Q: An arginine stands beside a phenylalanine on a strand of this site on Flavobacteriaceae DNA topoisomerase IV, and an antibody Fv faces it.

The target, possibly a single domain: MKWKHVLFSIYTLLFLSCVRGPNRECSQYKNGEFIFKTELNGELQESTFRRFGALEIDDYNGKIDSASVKWINDCEYILKSLNPKSISEKKPLHFKILSTTDSSYTFEYGLLNAENRLIGTAVKLK

The starting Fv: VH: EVQLVESGGGLVKPGGSLKLSCAASGFTVINYAMSWVRQSPEKRLEWVAEVEPGEDDTYYPDTLTGRFTISRDNAKNTLYLEMTSLRSEDTAMYYCASPGRTSRYWGQGTLVTVSA VL: DIVMTQSPSSLAVSVGEKVTMSCRSSQSLAKYSPEFQLLAWFQQKPGQSPKMLIYWADSRASGVPDRFTGSGSGTDFTLTISSVQAEDLAVYYCKQYYDGYTFGGGTKLEIK

Backbone model:
């Protein structure tokens, strides 16, 4: 009784901490203007984008891209280019928000149903 | 720190050719859309060429197609503008700019004068 | 081609005054919906290259003072300087980047 109840209580407390995911905080990032920052080959990459409704327009390294946005739940969405210039650009991207702050979100992304995932952070400007 | 430094401007006779250079530092030119913009003596700004990131897809205004060629040397981190069949209306300060369409960073410019 | 028309061509104001200048496009610059206005504003001080002030019609570029405000939609856009400073002496250009890109003719701001 004594030793078993102590171990059970410790595990219960650890589980309660793990249940506090960031998924309830994702809805504030469905619309807005953002800066995406990442590091590629030691060089900091920055882009800006606006998302509103089912649309996103990105300025990535000076390239303007328009995409449709489909939210599949509060924290995951599918991006599909509206003006693809290659077969690879026709492939949808899956985005999953992993954590949020008051002004940013960290996400993983990649081709839909692919195992290779990249990590990024978007800072909300407005 | 991003820097763009244009060179290769000068005095050229009508019908002549000139090749401008833009040395970039603080970023890798192949990763960004790069453009050339010129400013006339009347202070009018005009986009003259763009190259997209990665591949060498290039764009020009219809009025300049066939006379100007944008290119880059990724080993030298340098952007070029080759100009042919030059006319007096091509007299301008030529700037390189990055990133492409929003043009956040500009060089100091290089002056091209086309005069008999 | 999209034609960009700026007015006035020049104006002169005293330090601390509010300035408004206009940019008009020959067609709408909204991409798909009004939240996506593909217009930028540039400042060119004497002897300098242009500097971006505003993108997406109303977003201030990094390091641009709060006194600069972009507004407007569709075909009509405005740059406002709420309290002009001596260092704001410049020519101001609008640029569309909806299809290719073209610049307006500029508005020269002088300080009295």
């Amino acid at each position: 009784m004594k030793w078993k109840h102590v171990l059970f209580s410790i595990y219960t407390l650890l589980f309660l901490s793990c249940v506090r995911g960031p998924n309830r905080e994702c809805s504030q990032y469905k619309n807005g203007e953002f800066i995406f920052k990442t590091e590629l080959n030691g060089e900091l990459q920055e882009s800006t984008f606006r998302r509103f409704g089912a649309l996103e327009i990105d300025d990535y390294n000076g390239k303007i891209d328009s995409a449709s946005v489909k939210w599949i739940n509060d924290c995951e969405y599918i991006l599909k280019s509206l003006n693809p210039k290659s077969i690879s650009e026709k492939k949808p991207l899956h985005f999953k928000i992993l954590s949020t702050t008051d002004s940013s979100y960290t996400f993983e992304y990649g081709l839909l149903n692919a195992e290779n995932r990249l990590i990024g952070t978007a800072v909300k400007l407005k | 720190e991003v820097q763009l430094v244009e060179s290769g401007g000068g005095l050229v006779k009508p019908g002549g050719s000139l090749k401008l250079s833009c040395a970039a530092s603080g970023f890798t030119v192949i990763n960004y859309a790069m453009s050339w913009v010129r400013q006339s003596p009347e202070k009018r700004l005009e986009w003259v060429a763009e190259v997209e990131p990665g591949e060498d897809d290039t764009y020009y205004p219809d009025t300049l197609t066939g006379r100007f060629t944008i290119s880059r040397d990724n080993a030298k981190n340098t952007l070029y503008l080759e100009m042919t069949s030059l006319r007096s209306e091509d007299t301008a300060m030529y700037y390189c700019a990055s990133p492409g369409r929003t043009s956040r960073y500009w060089g100091q410019g290089t002056l091209v004068t086309v005069s008999a | 081609d999209i034609v960009m028309t700026q007015s006035p061509s020049s104006l002169a104001v005293s330090v601390g005054e509010k300035v408004t200048m206009s940019c008009r496009s020959s067609q709408s610059l909204a991409k798909y919906s009004p939240e996506f206005q593909l217009l930028a504003w540039f400042q060119q001080k004497p002897g300098q290259s242009p500097k971006m002030l505003i993108y997406w019609a109303d977003s201030r570029a990094s390091g641009v003072p709060d006194r600069f405000t972009g507004s407007g939609s569709g075909t009509d856009f405005t740059l406002t300087i709420s309290s002009v400073q001596a260092e704001d002496l410049a020519v101001y250009y609008c640029k569309q980047y909806y299809d290719g890109y073209t610049f307006g003719g500029g508005t020269k701001l002088e300080i009295k």

How should the comparisons be read?

A: All structures and outcomes here are model predictions, untested by experiment. Each variant is compared with the parent, the best design so far. Numbering is sequential along each chain; antibody residues are marked heavy or light, and the rest are the target's.

Q: What does light Y32W/F36M do in CDR-L1?

A: It underperforms badly in silico. In the parent, light Y32 touches L55, S66 and L82 and hydrogen-bonds to N83, while light F36 lies against R50, F52, L55 and I57. The variant cannot be placed reliably, and neither mutation can be blamed alone.

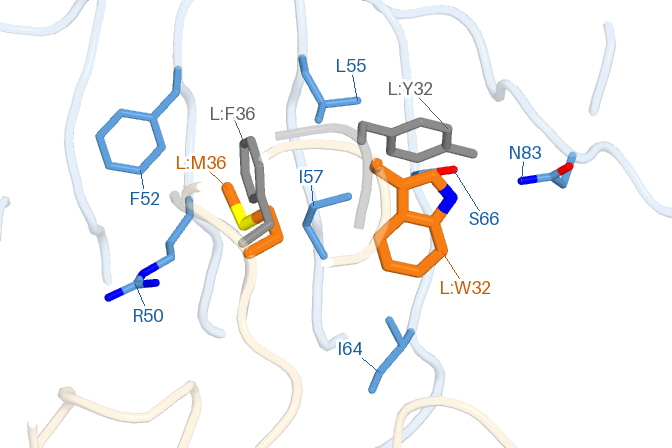
Light Y32W/F36M near target F52, L55 and I57, with old side chains gray, new ones orange and target residues blue. These views use one predicted model apiece and draw its polar contacts as dashes; the text follows the consensus of the predictions, so the two can differ.

Q: And heavy G100R/T102N with light D58Y?

A: Predicted affinity decreases sharply, leaving no dependable pose. The two CDR-H3 residues only graze G62 and D59 in the parent, but light D58 forms salt bridges with R50 and K126. Removing its charge may contribute.

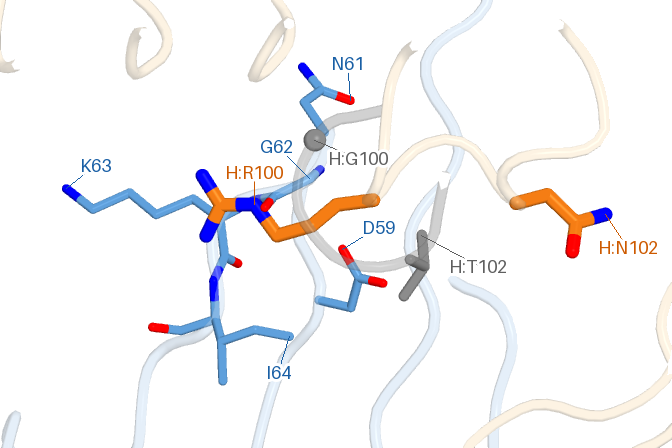
Heavy G100R/T102N laid onto the parent's pose, near target D59 and G62.

Q: What about heavy P53L with light Y32L?

A: This variant outperforms in silico and becomes the parent. Heavy L53, in CDR-H2, keeps the proline's contact with K63 and adds Y60. Light L32 retains L55 but gives up S66, L82 and the N83 hydrogen bond. Leucine plausibly suits both greasy surfaces, though their contributions are not separated.

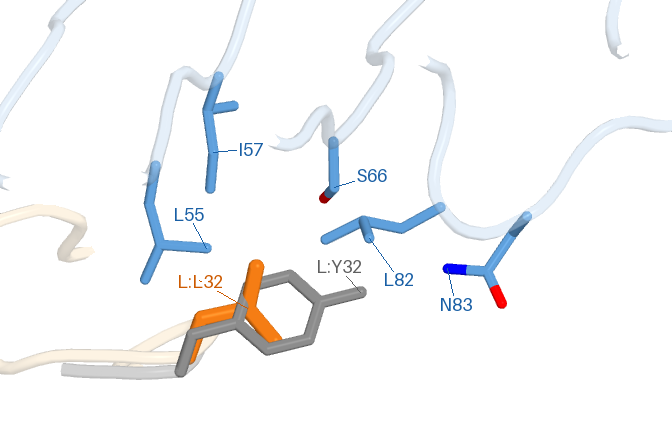
Light Y32L beside target L55, S66, L82 and N83.

Q: How does heavy F27L/L53Y with light F36Y fare?

A: The modelled interaction gets much weaker. Heavy F27 only brushes E43 in the parent, whereas heavy L53 and light F36 sit against the target. Tyrosine adds bulk and a hydroxyl at both, but with the pose uncertain, the cause stays open.

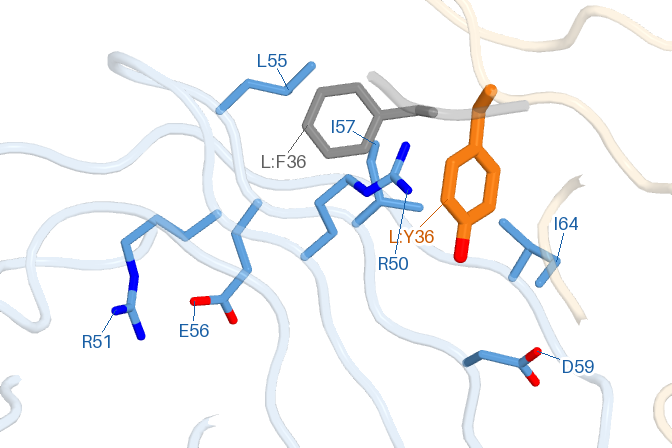
Light F36Y among target R50, L55 and I57.

Q: And light F36V alone?

A: It is predicted to bind more weakly. Valine still touches R50, F52 and I57 but loses L55, suggesting that the phenyl ring covers this largely hydrophobic patch better.

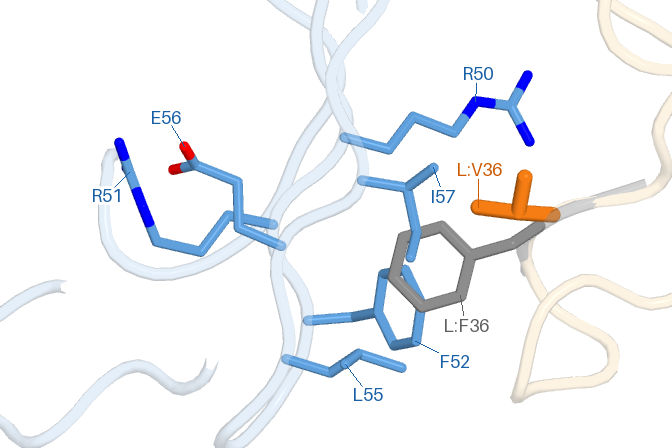
Light F36V facing target R50, F52, L55 and I57.

Q: What comes of heavy Y32K with light S59P?

A: Predicted affinity falls steeply, and no clear binding mode emerges. Heavy Y32, in CDR-H1, rests against N61 in the parent, and light S59, in CDR-L2, hydrogen-bonds to E33 and R50. The pair removes both a ring and a bonding hydroxyl; either could matter.

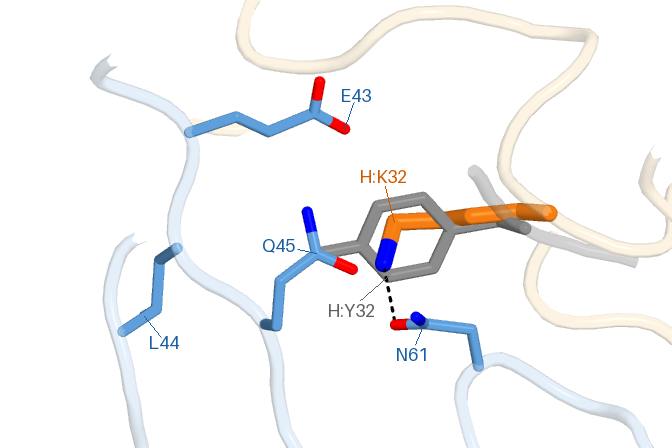
Heavy Y32K near target E43, Q45 and N61.

Q: What about heavy Y32F with light K31T?

A: It is predicted to bind far more weakly, with no trustworthy placement. Phenylalanine preserves the ring that meets N61, while threonine shortens the side chain that reaches I57. Those contacts do not explain so large a loss.

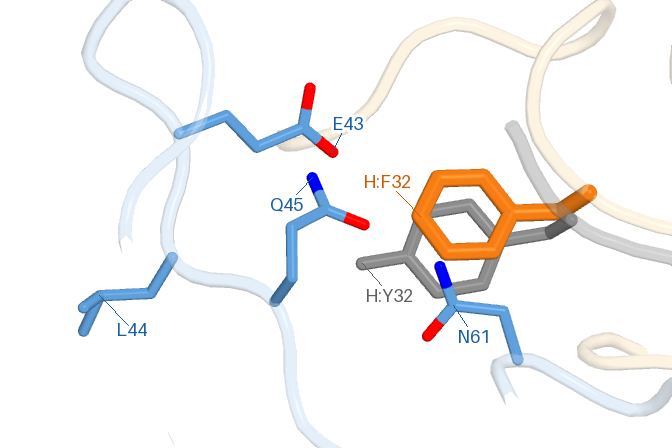
Heavy Y32F laid onto the parent's pose, near target E43, Q45 and N61.

Q: What does heavy R101T do in CDR-H3?

A: The modelled interaction gets stronger, and the mutation is carried forward. Arginine touches only I64; threonine keeps that contact, nestles against D59 and G62, and hydrogen-bonds to D59. A short polar side chain apparently fits closer. Light K31 also gains I64, and light W56 gains a hydrogen bond to T48.

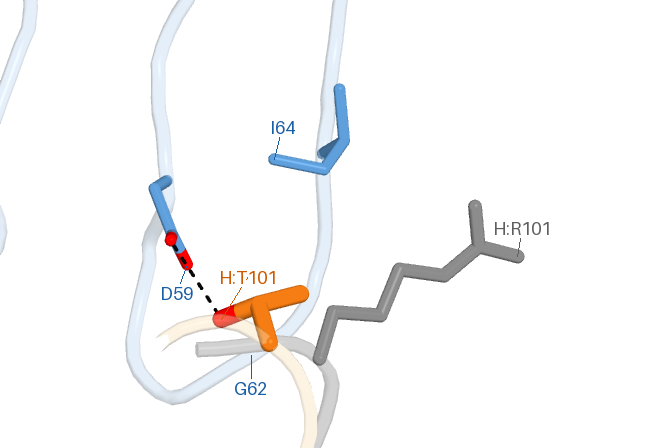
Heavy R101T beside target D59, G62 and I64.

Q: And heavy L53V with light Y97G?

A: The pair underperforms heavily in silico, with its position unresolved. Valine shortens the side chain meeting Y60 and K63, and glycine deletes the CDR-L3 ring against I64. Lost packing at either place is a plausible cause.

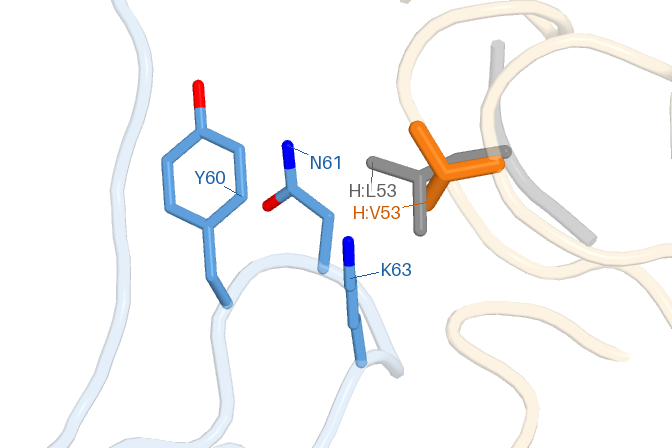
Heavy L53V laid onto the parent's pose, near target Y60 and K63.

Q: How does light S59D fare?

A: Predicted affinity decreases greatly, and the pose becomes unreliable. Serine hydrogen-bonds to both E33 and R50. Aspartate could pair with R50, but it probably crowds negative charge beside E33 and light D58.

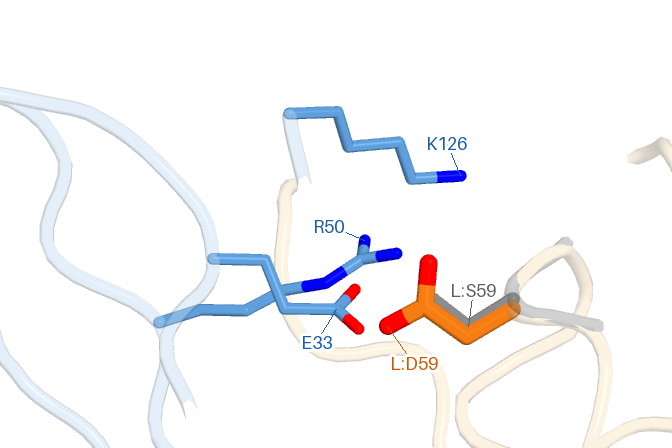
Light S59D laid onto the parent's pose, near target E33, R50 and K126.

Q: What about heavy N31Q/Y59R with light F36Y?

A: The modelled interaction gets far weaker, without a credible pose. In the parent, heavy N31 makes a backbone hydrogen bond with N61, and heavy Y59 skims K85, which might repel an arginine. Light F36Y again accompanies a large loss, but is never tried alone.

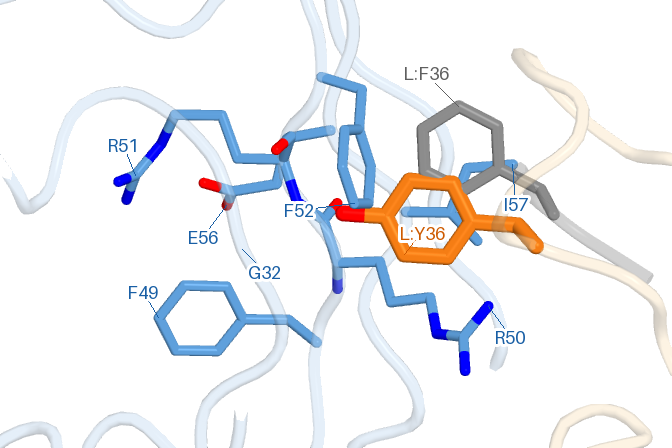
Light F36Y laid onto the parent's pose, near target R50, F52 and I57.

Q: And heavy A33S?

A: Predicted affinity is essentially unchanged, so the parent stays. Serine keeps alanine's contact with G62 and its hydrogen bond to N61. That bond joins two backbones, which probably explains the tolerance.

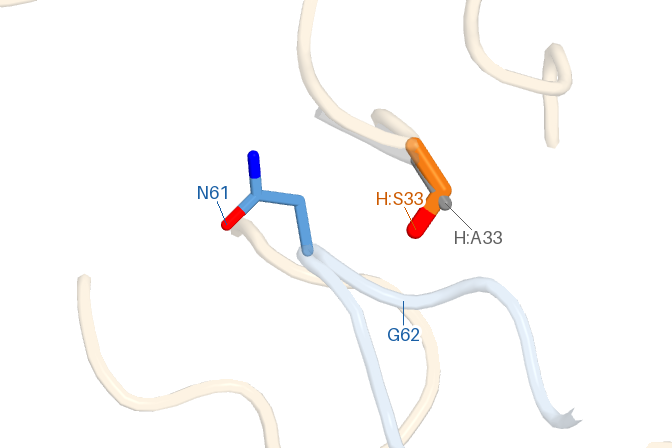
Heavy A33S beside target N61 and G62.

Q: What happens with heavy T101R and light K31Y/E35D?

A: This variant underperforms by a wide margin in silico. Heavy R101 holds I64 but loses D59 and G62, and light W56 trades its T48 hydrogen bond for packing. Light Y31 keeps I57 but loses I64, while light D35 preserves the glutamate's contacts. Undoing the threonine's earlier gain likely explains part of the drop.

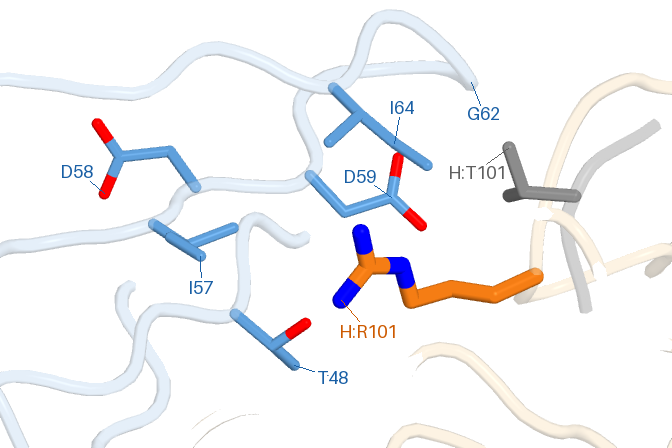
Heavy T101R near target D59, G62 and I64.

Q: What does light Y55L do in the framework?

A: Predicted affinity decreases. Tyrosine hydrogen-bonds to E33 and touches T48; leucine makes no lasting target contact. Light K31 also loses I64, and light S59 loses its bond to R50.

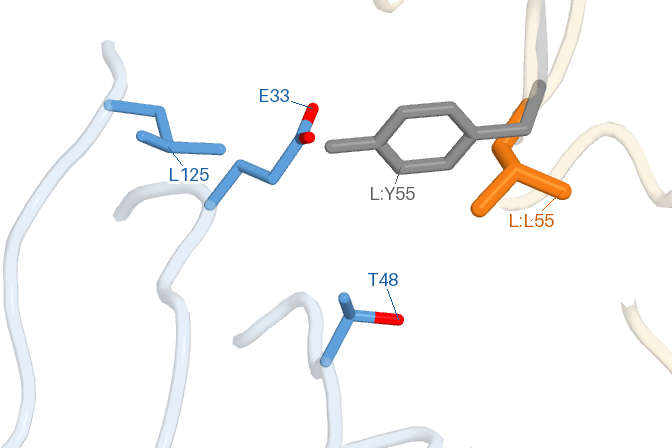
Light Y55L near target E33, T48 and L125.

Q: And light Y55V with heavy Y59S?

A: The pair performs about level with the parent in silico and is not kept. Neither new residue holds on to the target, and light S59 again loses R50. Light Y55's bond to E33 therefore seems dispensable here. Unlike the leucine variant, this one keeps light K31 against I64, but the reason for the difference is uncertain.

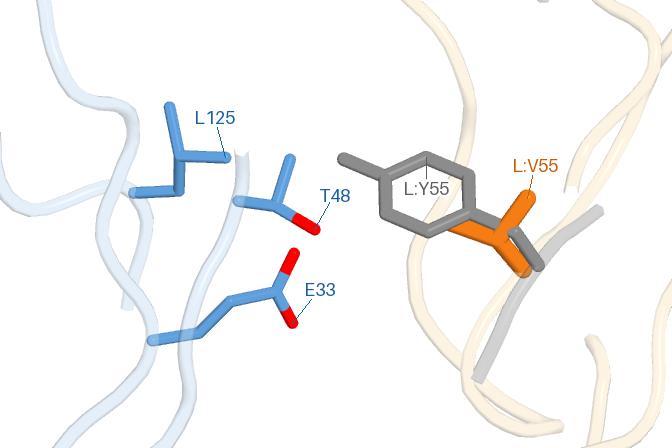
Light Y55V near target E33, T48 and L125.

Q: How does heavy L53W fare?

A: It is predicted to bind much more weakly, with no settled pose. The space that leucine occupies beside Y60 and K63 may be too tight for an indole ring.

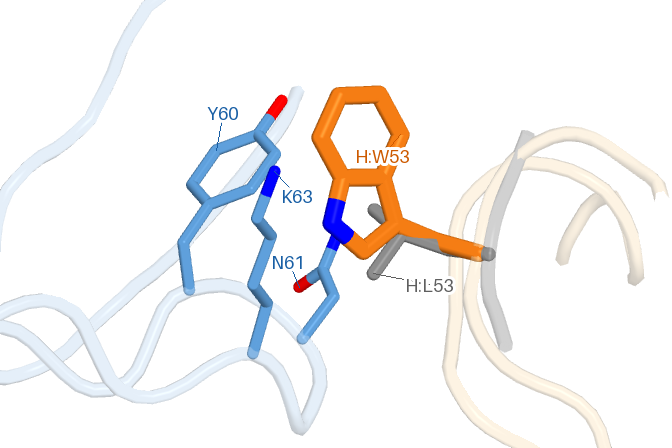
Heavy L53W laid onto the parent's pose, near target Y60 and K63.

Q: What about heavy T102R with light E35D/D99N?

A: The variant is predicted to bind more tightly and becomes the parent. Where threonine only grazes D59, heavy R102 forms a salt bridge with it, lies along T48 and hydrogen-bonds to the E46 backbone. Light D35 keeps the backbone bond to R50 and the F52 contact; light position 99 stays off the target. Elsewhere, light L32 gains L82 and light F36 gains E56. The arginine is the likeliest contributor, though it is not tested alone.

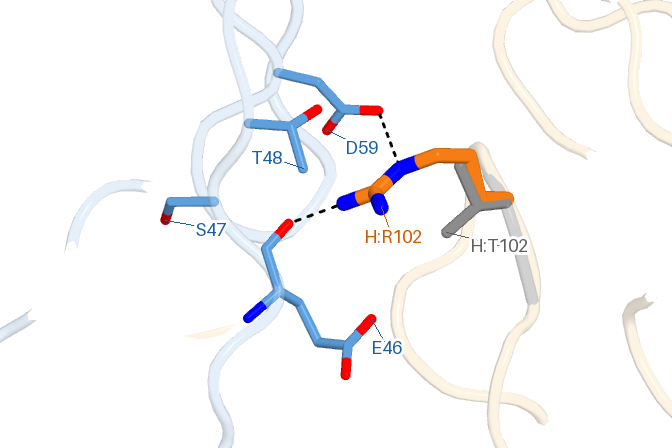
Heavy T102R beside target E46, T48 and D59.

Q: Which design is best overall?

A: That one, carrying heavy P53L/R101T/T102R and light Y32L/E35D/D99N. It far outperforms the start in silico, with a confidently predicted interface.

Its sequence: VH: EVQLVESGGGLVKPGGSLKLSCAASGFTVINYAMSWVRQSPEKRLEWVAEVELGEDDTYYPDTLTGRFTISRDNAKNTLYLEMTSLRSEDTAMYYCASPGTRSRYWGQGTLVTVSA VL: DIVMTQSPSSLAVSVGEKVTMSCRSSQSLAKLSPDFQLLAWFQQKPGQSPKMLIYWADSRASGVPDRFTGSGSGTDFTLTISSVQAEDLAVYYCKQYYNGYTFGGGTKLEIK

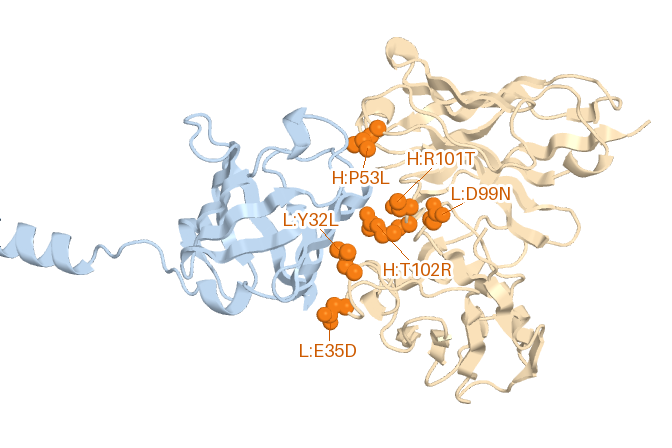
The final complex, with the target pale blue, the binder pale orange and side chains that differ from the start as orange spheres.

Q: What does this target want from a binder?

A: Around D59, the predictions favor a short hydrogen-bonding threonine at heavy 101 and, less certainly, a long, positive arginine at heavy 102. Heavy R104 and Y105 engage nearby E46, though neither is varied. They also favor hydrophobic cover: phenylalanine at light 36 over F52, L55 and I57, and probably leucine at light 32 and at heavy 53, the latter against Y60 and K63.

Light D58 supplies negative charge for R50 and K126, with light W56 against R50 and a small, neutral light S59 bridging R50 and E33. Heavy N31 and A33 hold N61 through backbone bonds, and heavy 33 also accepts serine. The predictions argue against tryptophan at heavy 53, arginine at heavy 101, valine at light 36, leucine at light 55 and aspartate at light 59.